A loop glutamate, ringed by binder arginines, marks the site on peptide deformylase where this 68-residue minibinder is modelled. All structures here come from models, and their effects on binding are calculated rather than measured.

Target: MAILKVLSVPDPRLKIKAQPIEKVDLPARRLMDDLLETMYATEGVGLAATQVGIHQRIIVVDGSETDKPAPLKLANPELLWISEESALMPEACLSIPGQYADVQRFTRIKFRYLDEHNAMIEREASGLLAQVIQHEIDHLNGILFIDRLSSLKRDILLRKAIKMGKTGKT

Starting binder and first baseline: MDEDYTPEEREALEALKRQGPDGQRIYRRYRRIRYAARELGMDLEIVRERLARLLALLREGRPGVYFH

Folding the sequences together gives this model.
Amino acid sequence: MAILKVLSVPDPRLKIKAQPIEKVDLPARRLMDDLLETMYATEGVGLAATQVGIHQRIIVVDGSETDKPAPLKLANPELLWISEESALMPEACLSIPGQYADVQRFTRIKFRYLDEHNAMIEREASGLLAQVIQHEIDHLNGILFIDRLSSLKRDILLRKAIKMGKTGKT
Amino acid sequence: MDEDYTPEEREALEALKRQGPDGQRIYRRYRRIRYAARELGMDLEIVRERLARLLALLREGRPGVYFH
Repeated sequence: MAILKVLSVPDPRLKIKAQPIEKVDLPARRLMDDLLETMYATEGVGLAATQVGIHQRIIVVDGSETDKPAPLKLANPELLWISEESALMPEACLSIPGQYADVQRFTRIKFRYLDEHNAMIEREASGLLAQVIQHEIDHLNGILFIDRLSSLKRDILLRKAIKMGKTGKT
Repeated sequence: MDEDYTPEEREALEALKRQGPDGQRIYRRYRRIRYAARELGMDLEIVRERLARLLALLREGRPGVYFH
């Protein structure tokens, strides 16, 4: 298992739409393991393959709200249903260094994915798990959390993040 | 507190527990990351280096949920 380099703005690879995989084979499982290790090493609750320069539809998350971890490894994640209710939820991302914002997210979702055993799983989520699944699927579509803000706020945070990346400040 | 926590970790975690719901949220998050890192066989020093960042987020009033 390895710690991968997480890309930051303005790296254009963050904007590339990831492609579905046919199945979760050994290389895909290895990527899932590397993503999970990288996620924890960078104190994240989610990480998408897009953020490490791999344009496959693979994400890892840990949406636990207790002191016990609950990691999920997901290939081809797909929202099947979203609630009518949404709420502003605080987000920050290592790919946008030093920035955070409240982002409108659906409060409940149903989603489907292939797990690390190549089994199709269908689940419902709310709370942090729902939020992080939506955030990571956005990455697979080349969408950053600042892209969910007004264009003025997005541009301000983008410029600040690029400046922070050049100085090494986060 | 786990036996392999450093004195620095123990002190910071005890301070977090006393700082209300935001401090308790960061406390639980750090414990989750520590537990997961140990189960994955990760170098725990990598996780310890991030503790100062989590404390900084608390001081900024943004007891962060770090997505990536």

## Round 1: His68Leu

The binder's terminal His68 hydrogen-bonds to target residues including Thr42, Gly46 and Leu94. Versus the baseline, His68Leu is predicted to be much the stronger binder, and is kept. Leu68 lies against target Glu91, Gln131, Val132 and His135, where binder Phe67 sat before. The tail apparently shifts register, seating its last side chain in this partly nonpolar pocket.

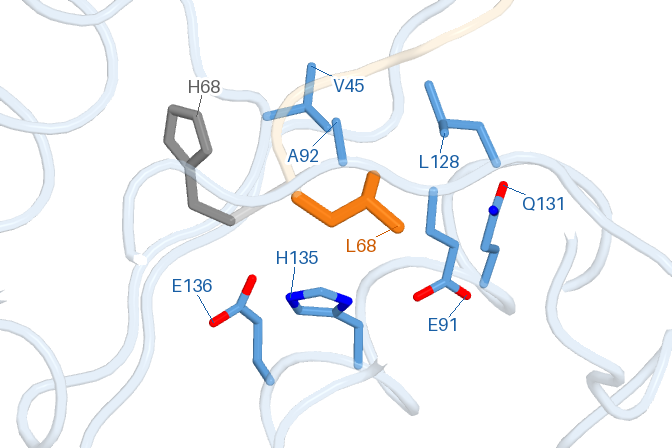
His68Leu, with the old side chain gray and overlaid on the new pose, the new one orange, and target residues including Glu91 and His135 blue. Only one of the repeated predictions is pictured each time, with dashes for its possible hydrogen bonds; the discussion ignores those that don't recur across predictions.

## Round 2: Arg50Gln+Phe67Tyr

Arg50, in binder helix 3, forms a salt bridge with target Glu43; the tail's Phe67 touches target Glu43, Ala92 and Leu94. The pair is expected to leave the binder better able to bind, and is carried forward. Gln50 hydrogen-bonds to the target backbone at Tyr40 and Ala41, and Tyr67 additionally reaches target Cys93. Either could explain the gain.

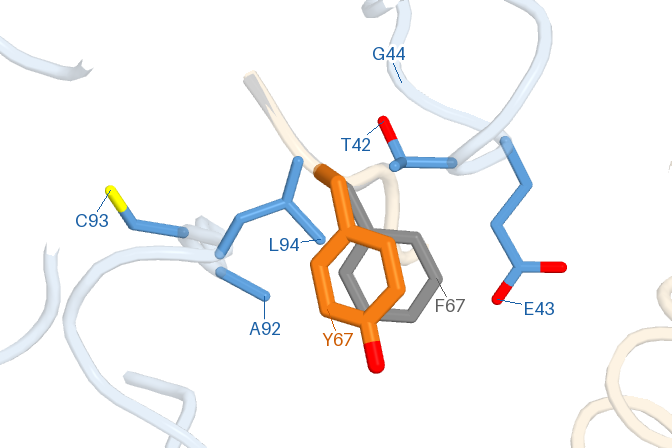
Phe67Tyr beside target Ala92, Cys93 and Leu94.

## Round 3: Arg32His

Arg32, in binder helix 2, hydrogen-bonds to the target backbone at Ser64 and Thr66. Arg32His is predicted to underperform the baseline by far, and is dropped. Histidine bonds to target Asp62 but loses the Ser64 bond and Lys68 contact. This acidic loop probably prefers a long, positive side chain.

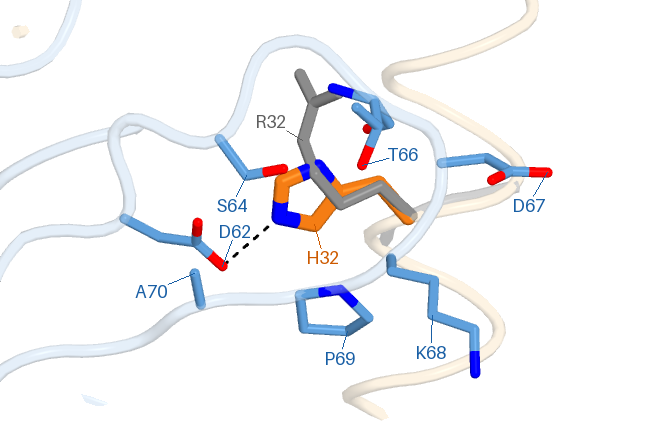
Arg32His beside target Asp62, Ser64 and Asp67.

## Round 4: Arg28Tyr+Ala36Glu+Gln50Ile+Tyr67Lys

Binder Arg28 touches target Thr66 and Asp67, Ala36 meets target Tyr40 and Pro69, Gln50 bonds to target backbone, and Tyr67 contacts target Cys93. Placed in the baseline, the set shifts predicted binding very unfavorably and is discarded. No reliable complex emerges, so crowding by Glu36 is only one possibility.

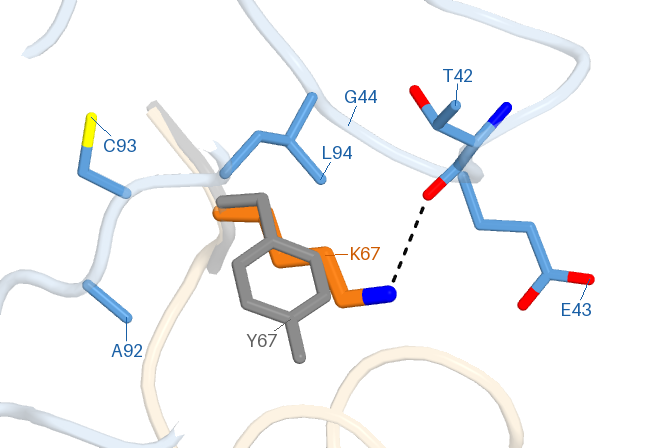
Tyr67Lys with target Glu43, Cys93 and Leu94.

## Round 5: Arg28Lys+Gln50Glu

Binder Arg28 bonds to the target backbone at Glu65, and binder Gln50 does so at Tyr40 and Ala41. The computed outcome is a large loss, so the baseline stands. These bonds disappear, and Glu50 sits near target Glu43. Charge repulsion is plausible, though neither replacement is isolated.

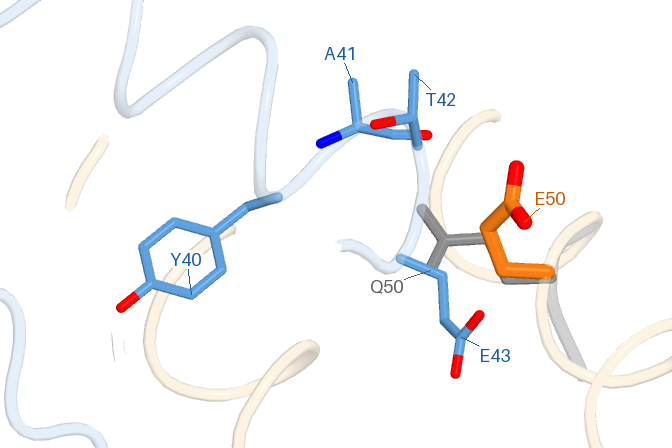
Gln50Glu beside target Thr42 and Glu43.

## Round 6: Arg28Ile+Gln50Leu+Arg53Tyr+Leu54Trp

Binder Arg28 bonds to target Glu65, while binder Gln50, Arg53 and, marginally, Leu54 meet target Glu43. Versus the baseline, this variant is modelled as a far weaker binder and is dropped. Trp54 hydrogen-bonds to Glu43, but the salt bridge from position 53 and backbone bonds from 28 and 50 vanish. Greasier surroundings probably suit these acidic patches poorly.

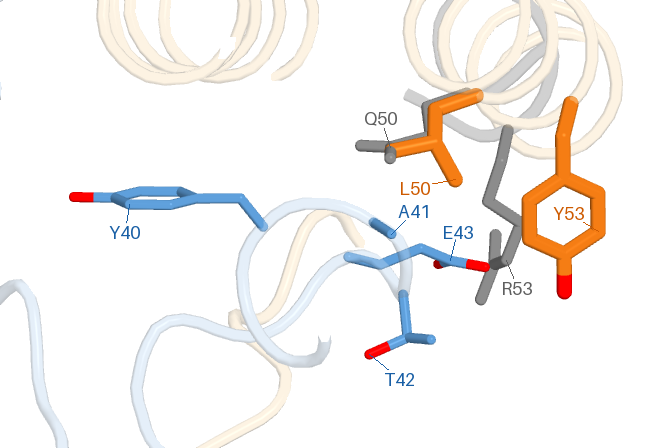
Gln50Leu+Arg53Tyr beside target Ala41 and Glu43.

## Round 7: Ala36Asp+Gln50Arg+Val65Met+Tyr67Phe

Binder Ala36 and Gln50 contact target Tyr40; in the tail, Val65 grazes target Tyr100 and Tyr67 meets target Cys93. The set is expected to leave the binder much less able to bind, and is discarded. Its placement is uncertain. Since two replacements restore starting residues, suspicion falls on Asp36 or Met65.

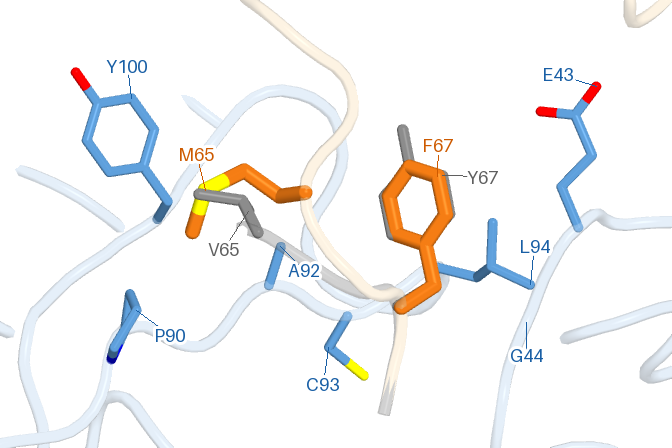
Val65Met+Tyr67Phe with target Ala92, Cys93 and Tyr100.

## Round 8: Ile33Leu+Tyr35Arg+Pro63Ala+Leu68Phe

In binder helix 2, Ile33 grazes target Tyr40 and Glu43, and Tyr35 touches target Pro69; binder loop residue Pro63 has no steady partner, and Leu68 occupies the pocket. The variant is predicted to outperform the baseline and succeeds it. Leu33 packs more firmly, Arg35 forms a salt bridge with target Asp67, and Phe68 adds target Val45 and Leu128; Ala63 stays uninvolved. Charge pairing and fuller packing may both contribute.

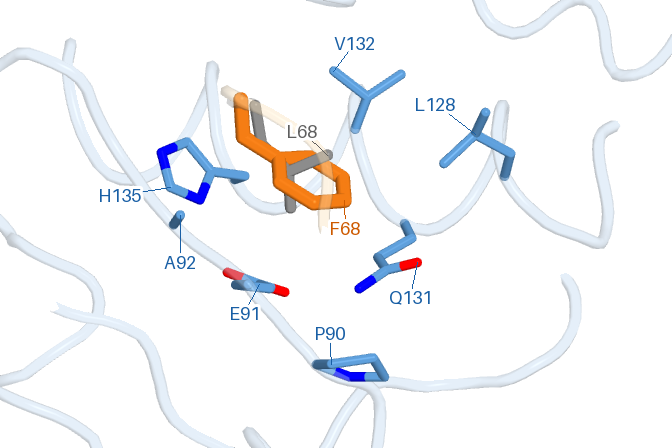
Leu68Phe among target Leu128, Val132 and His135.

## Round 9: Phe68Ile

Binder Phe68 fills the pocket between target Val45, Leu128 and His135. Placed in the baseline, Phe68Ile leaves predicted binding about where it was and is not adopted. Isoleucine loses only Leu128, suggesting that an aromatic ring is dispensable.

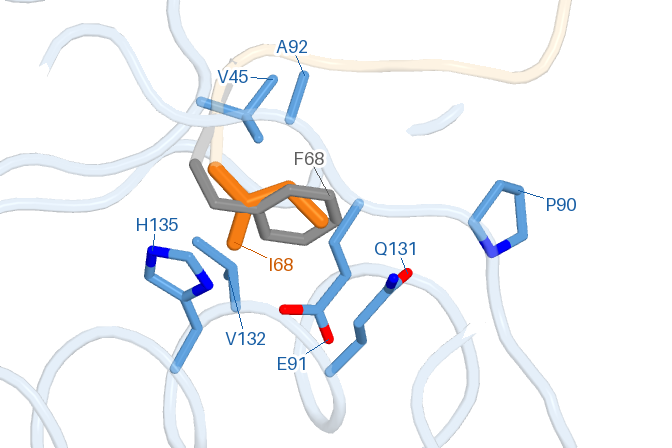
Phe68Ile among target Val45, Val132 and His135.

## Round 10: Arg28Gln+Arg32Gln

Both binder arginines lie against target Asp67. Relative to the baseline, the computed outcome is a loss, and the pair is dropped. Gln28 only skims the loop, Gln32 still bonds to its backbone, and binder Arg29 loses its bridge to target Glu43. Reduced positive charge is the likely cost.

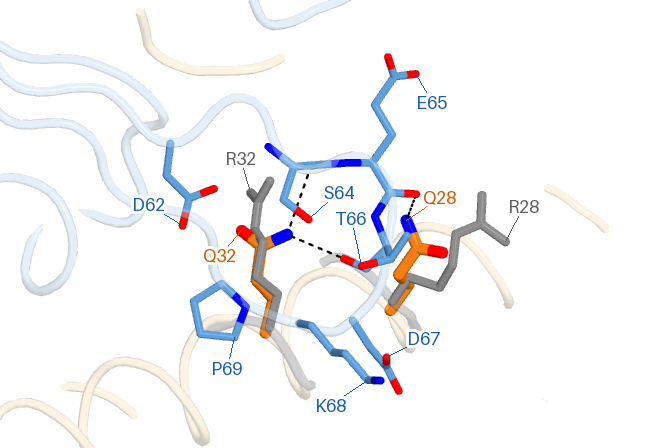
Arg28Gln+Arg32Gln beside target Ser64, Thr66 and Asp67.

## Round 11: Leu40Lys+Gly41Asn+Tyr67Phe+Phe68Gln

Leu40, in binder helix 2, rests on target Leu36 and Tyr40; binder Gly41 lacks steady contact, Tyr67 meets target Cys93, and Phe68 fills the pocket. Versus the baseline, the variant is predicted to be far weaker and is discarded. No dependable arrangement emerges, but polar residues at two hydrophobic contacts may be responsible.

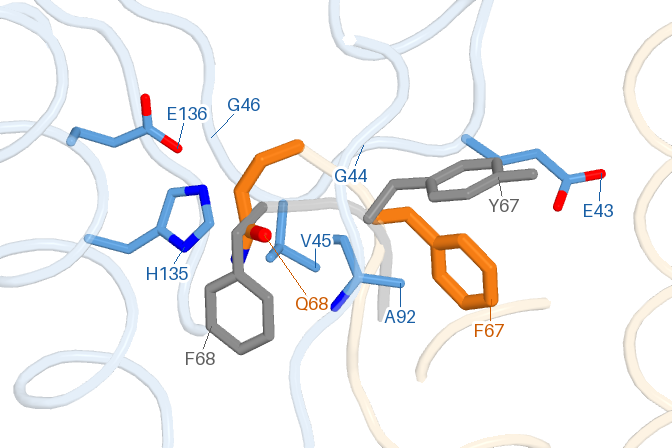
Tyr67Phe+Phe68Gln with target Val45, Ala92 and His135.

## Round 12: Arg28Gln+Leu40Ile

Binder Arg28 bonds to target Glu65, and Leu40 touches target Leu36 and Tyr40. The pair is expected to leave the binder about as able to bind, so the baseline stays. Gln28 touches target Asp67, while Ile40 meets target Met1, Glu37 and Tyr40. This tolerance points to Arg32Gln as the likelier liability in round 10.

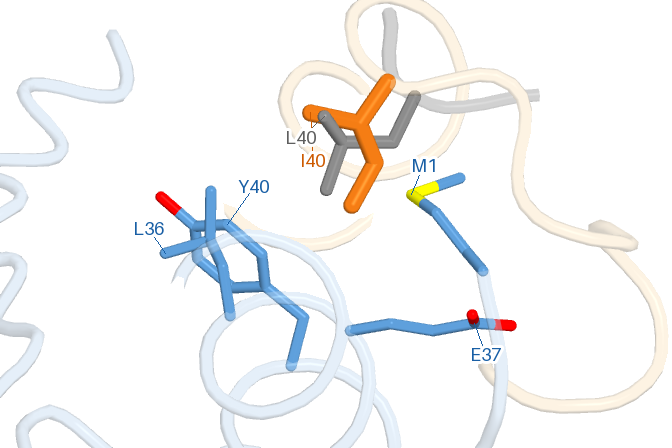
Leu40Ile beside target Met1, Glu37 and Tyr40.

## Round 13: Arg28His

Binder Arg28 runs along target Glu65, Thr66 and Asp67. Arg28His is predicted to perform like the baseline and is not kept. Only the Asp67 contact survives, so the backbone bond to Glu65 seems to matter little.

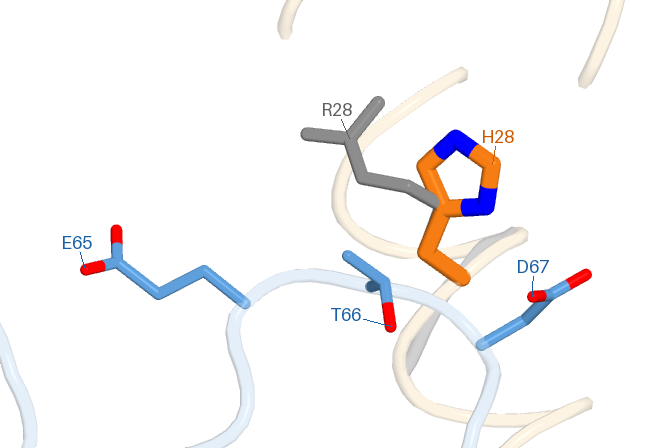
Arg28His beside target Glu65, Thr66 and Asp67.

## Round 14: Arg53His

Arg53, in binder helix 3, pairs with target Glu43. Arg53His leaves computed binding essentially where it was, and the baseline holds. His53 makes no lasting contact; binder Arg29, which also bridges to Glu43, may suffice.

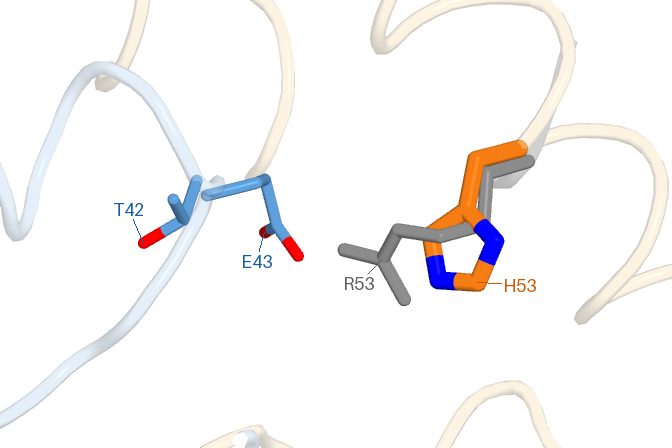
Arg53His with target Thr42 and Glu43.

## Round 15: Arg29Glu+Leu54Asp+Tyr67Phe+Phe68Tyr

Binder Arg29 and Leu54 flank target Glu43, while Tyr67 and Phe68 pair with the target backbone at Val45 and Ala92. The predicted outcome is a large loss against the baseline, which stands. The complex is too uncertain to show why, though two new acids near Glu43 could repel it.

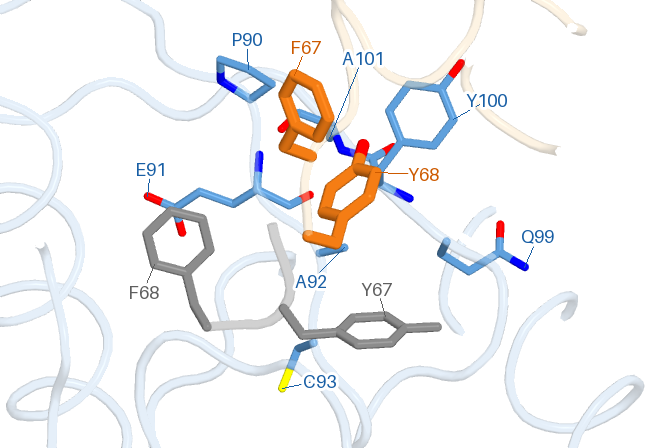
Tyr67Phe+Phe68Tyr, overlaid on the earlier pose, with target Glu91, Ala92 and Tyr100.

## Round 16: Arg29Ser+Arg35Glu+Arg62Lys+Phe68Met

Binder Arg29 and Arg35 bridge to target Glu43 and Asp67 respectively, binder loop residue Arg62 hydrogen-bonds to target Tyr100, and Phe68 fills the pocket. Versus the baseline, the variant is modelled as the weaker binder and is dropped. Those polar links disappear, and Met68 misses target Val45 and Leu128. Any of these losses could contribute.

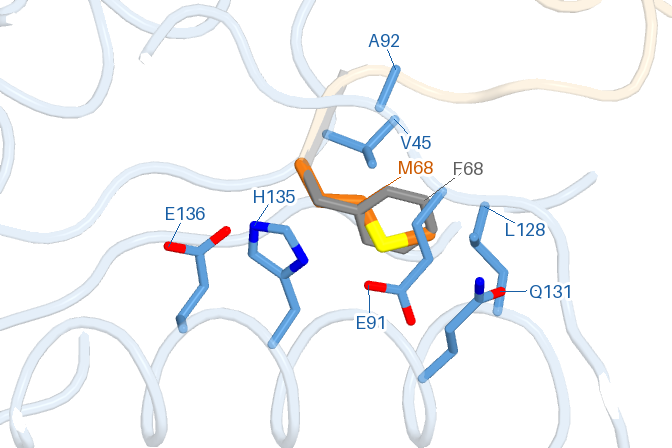
Phe68Met among target Val45, Leu128 and His135.

## Final design and target preferences

The best design comes from round 8. It carries Ile33Leu+Tyr35Arg+Arg50Gln+Pro63Ala+Phe67Tyr+His68Phe and is predicted to bind far better than the start.

Final binder: MDEDYTPEEREALEALKRQGPDGQRIYRRYRRLRRAARELGMDLEIVREQLARLLALLREGRAGVYYF

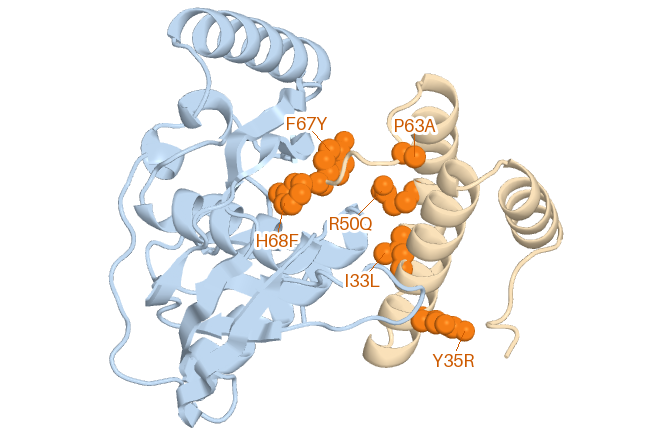
The final complex, with the target pale blue, the binder pale orange and side chains that differ from the start as orange spheres.

The predictions favor a hydrophobic residue at binder position 68, phenylalanine or isoleucine alike, with the tail backbone paired to target Val45 and Ala92. They also favor arginine at binder position 32, against the target's acidic Asp67 loop. Combined replacements suggest, less firmly, keeping binder Arg29 and Arg35 for charge pairing, Gln50 for backbone hydrogen bonding, Tyr67 for packing, a small residue at 36 and aliphatic ones at 33 and 40. Binder positions 28 and 53 are more forgiving. The predictions disfavor histidine at 32 or 68, and combinations that set acids against target Glu43, Asp67 or Tyr40, or polar residues in the hydrophobic contacts.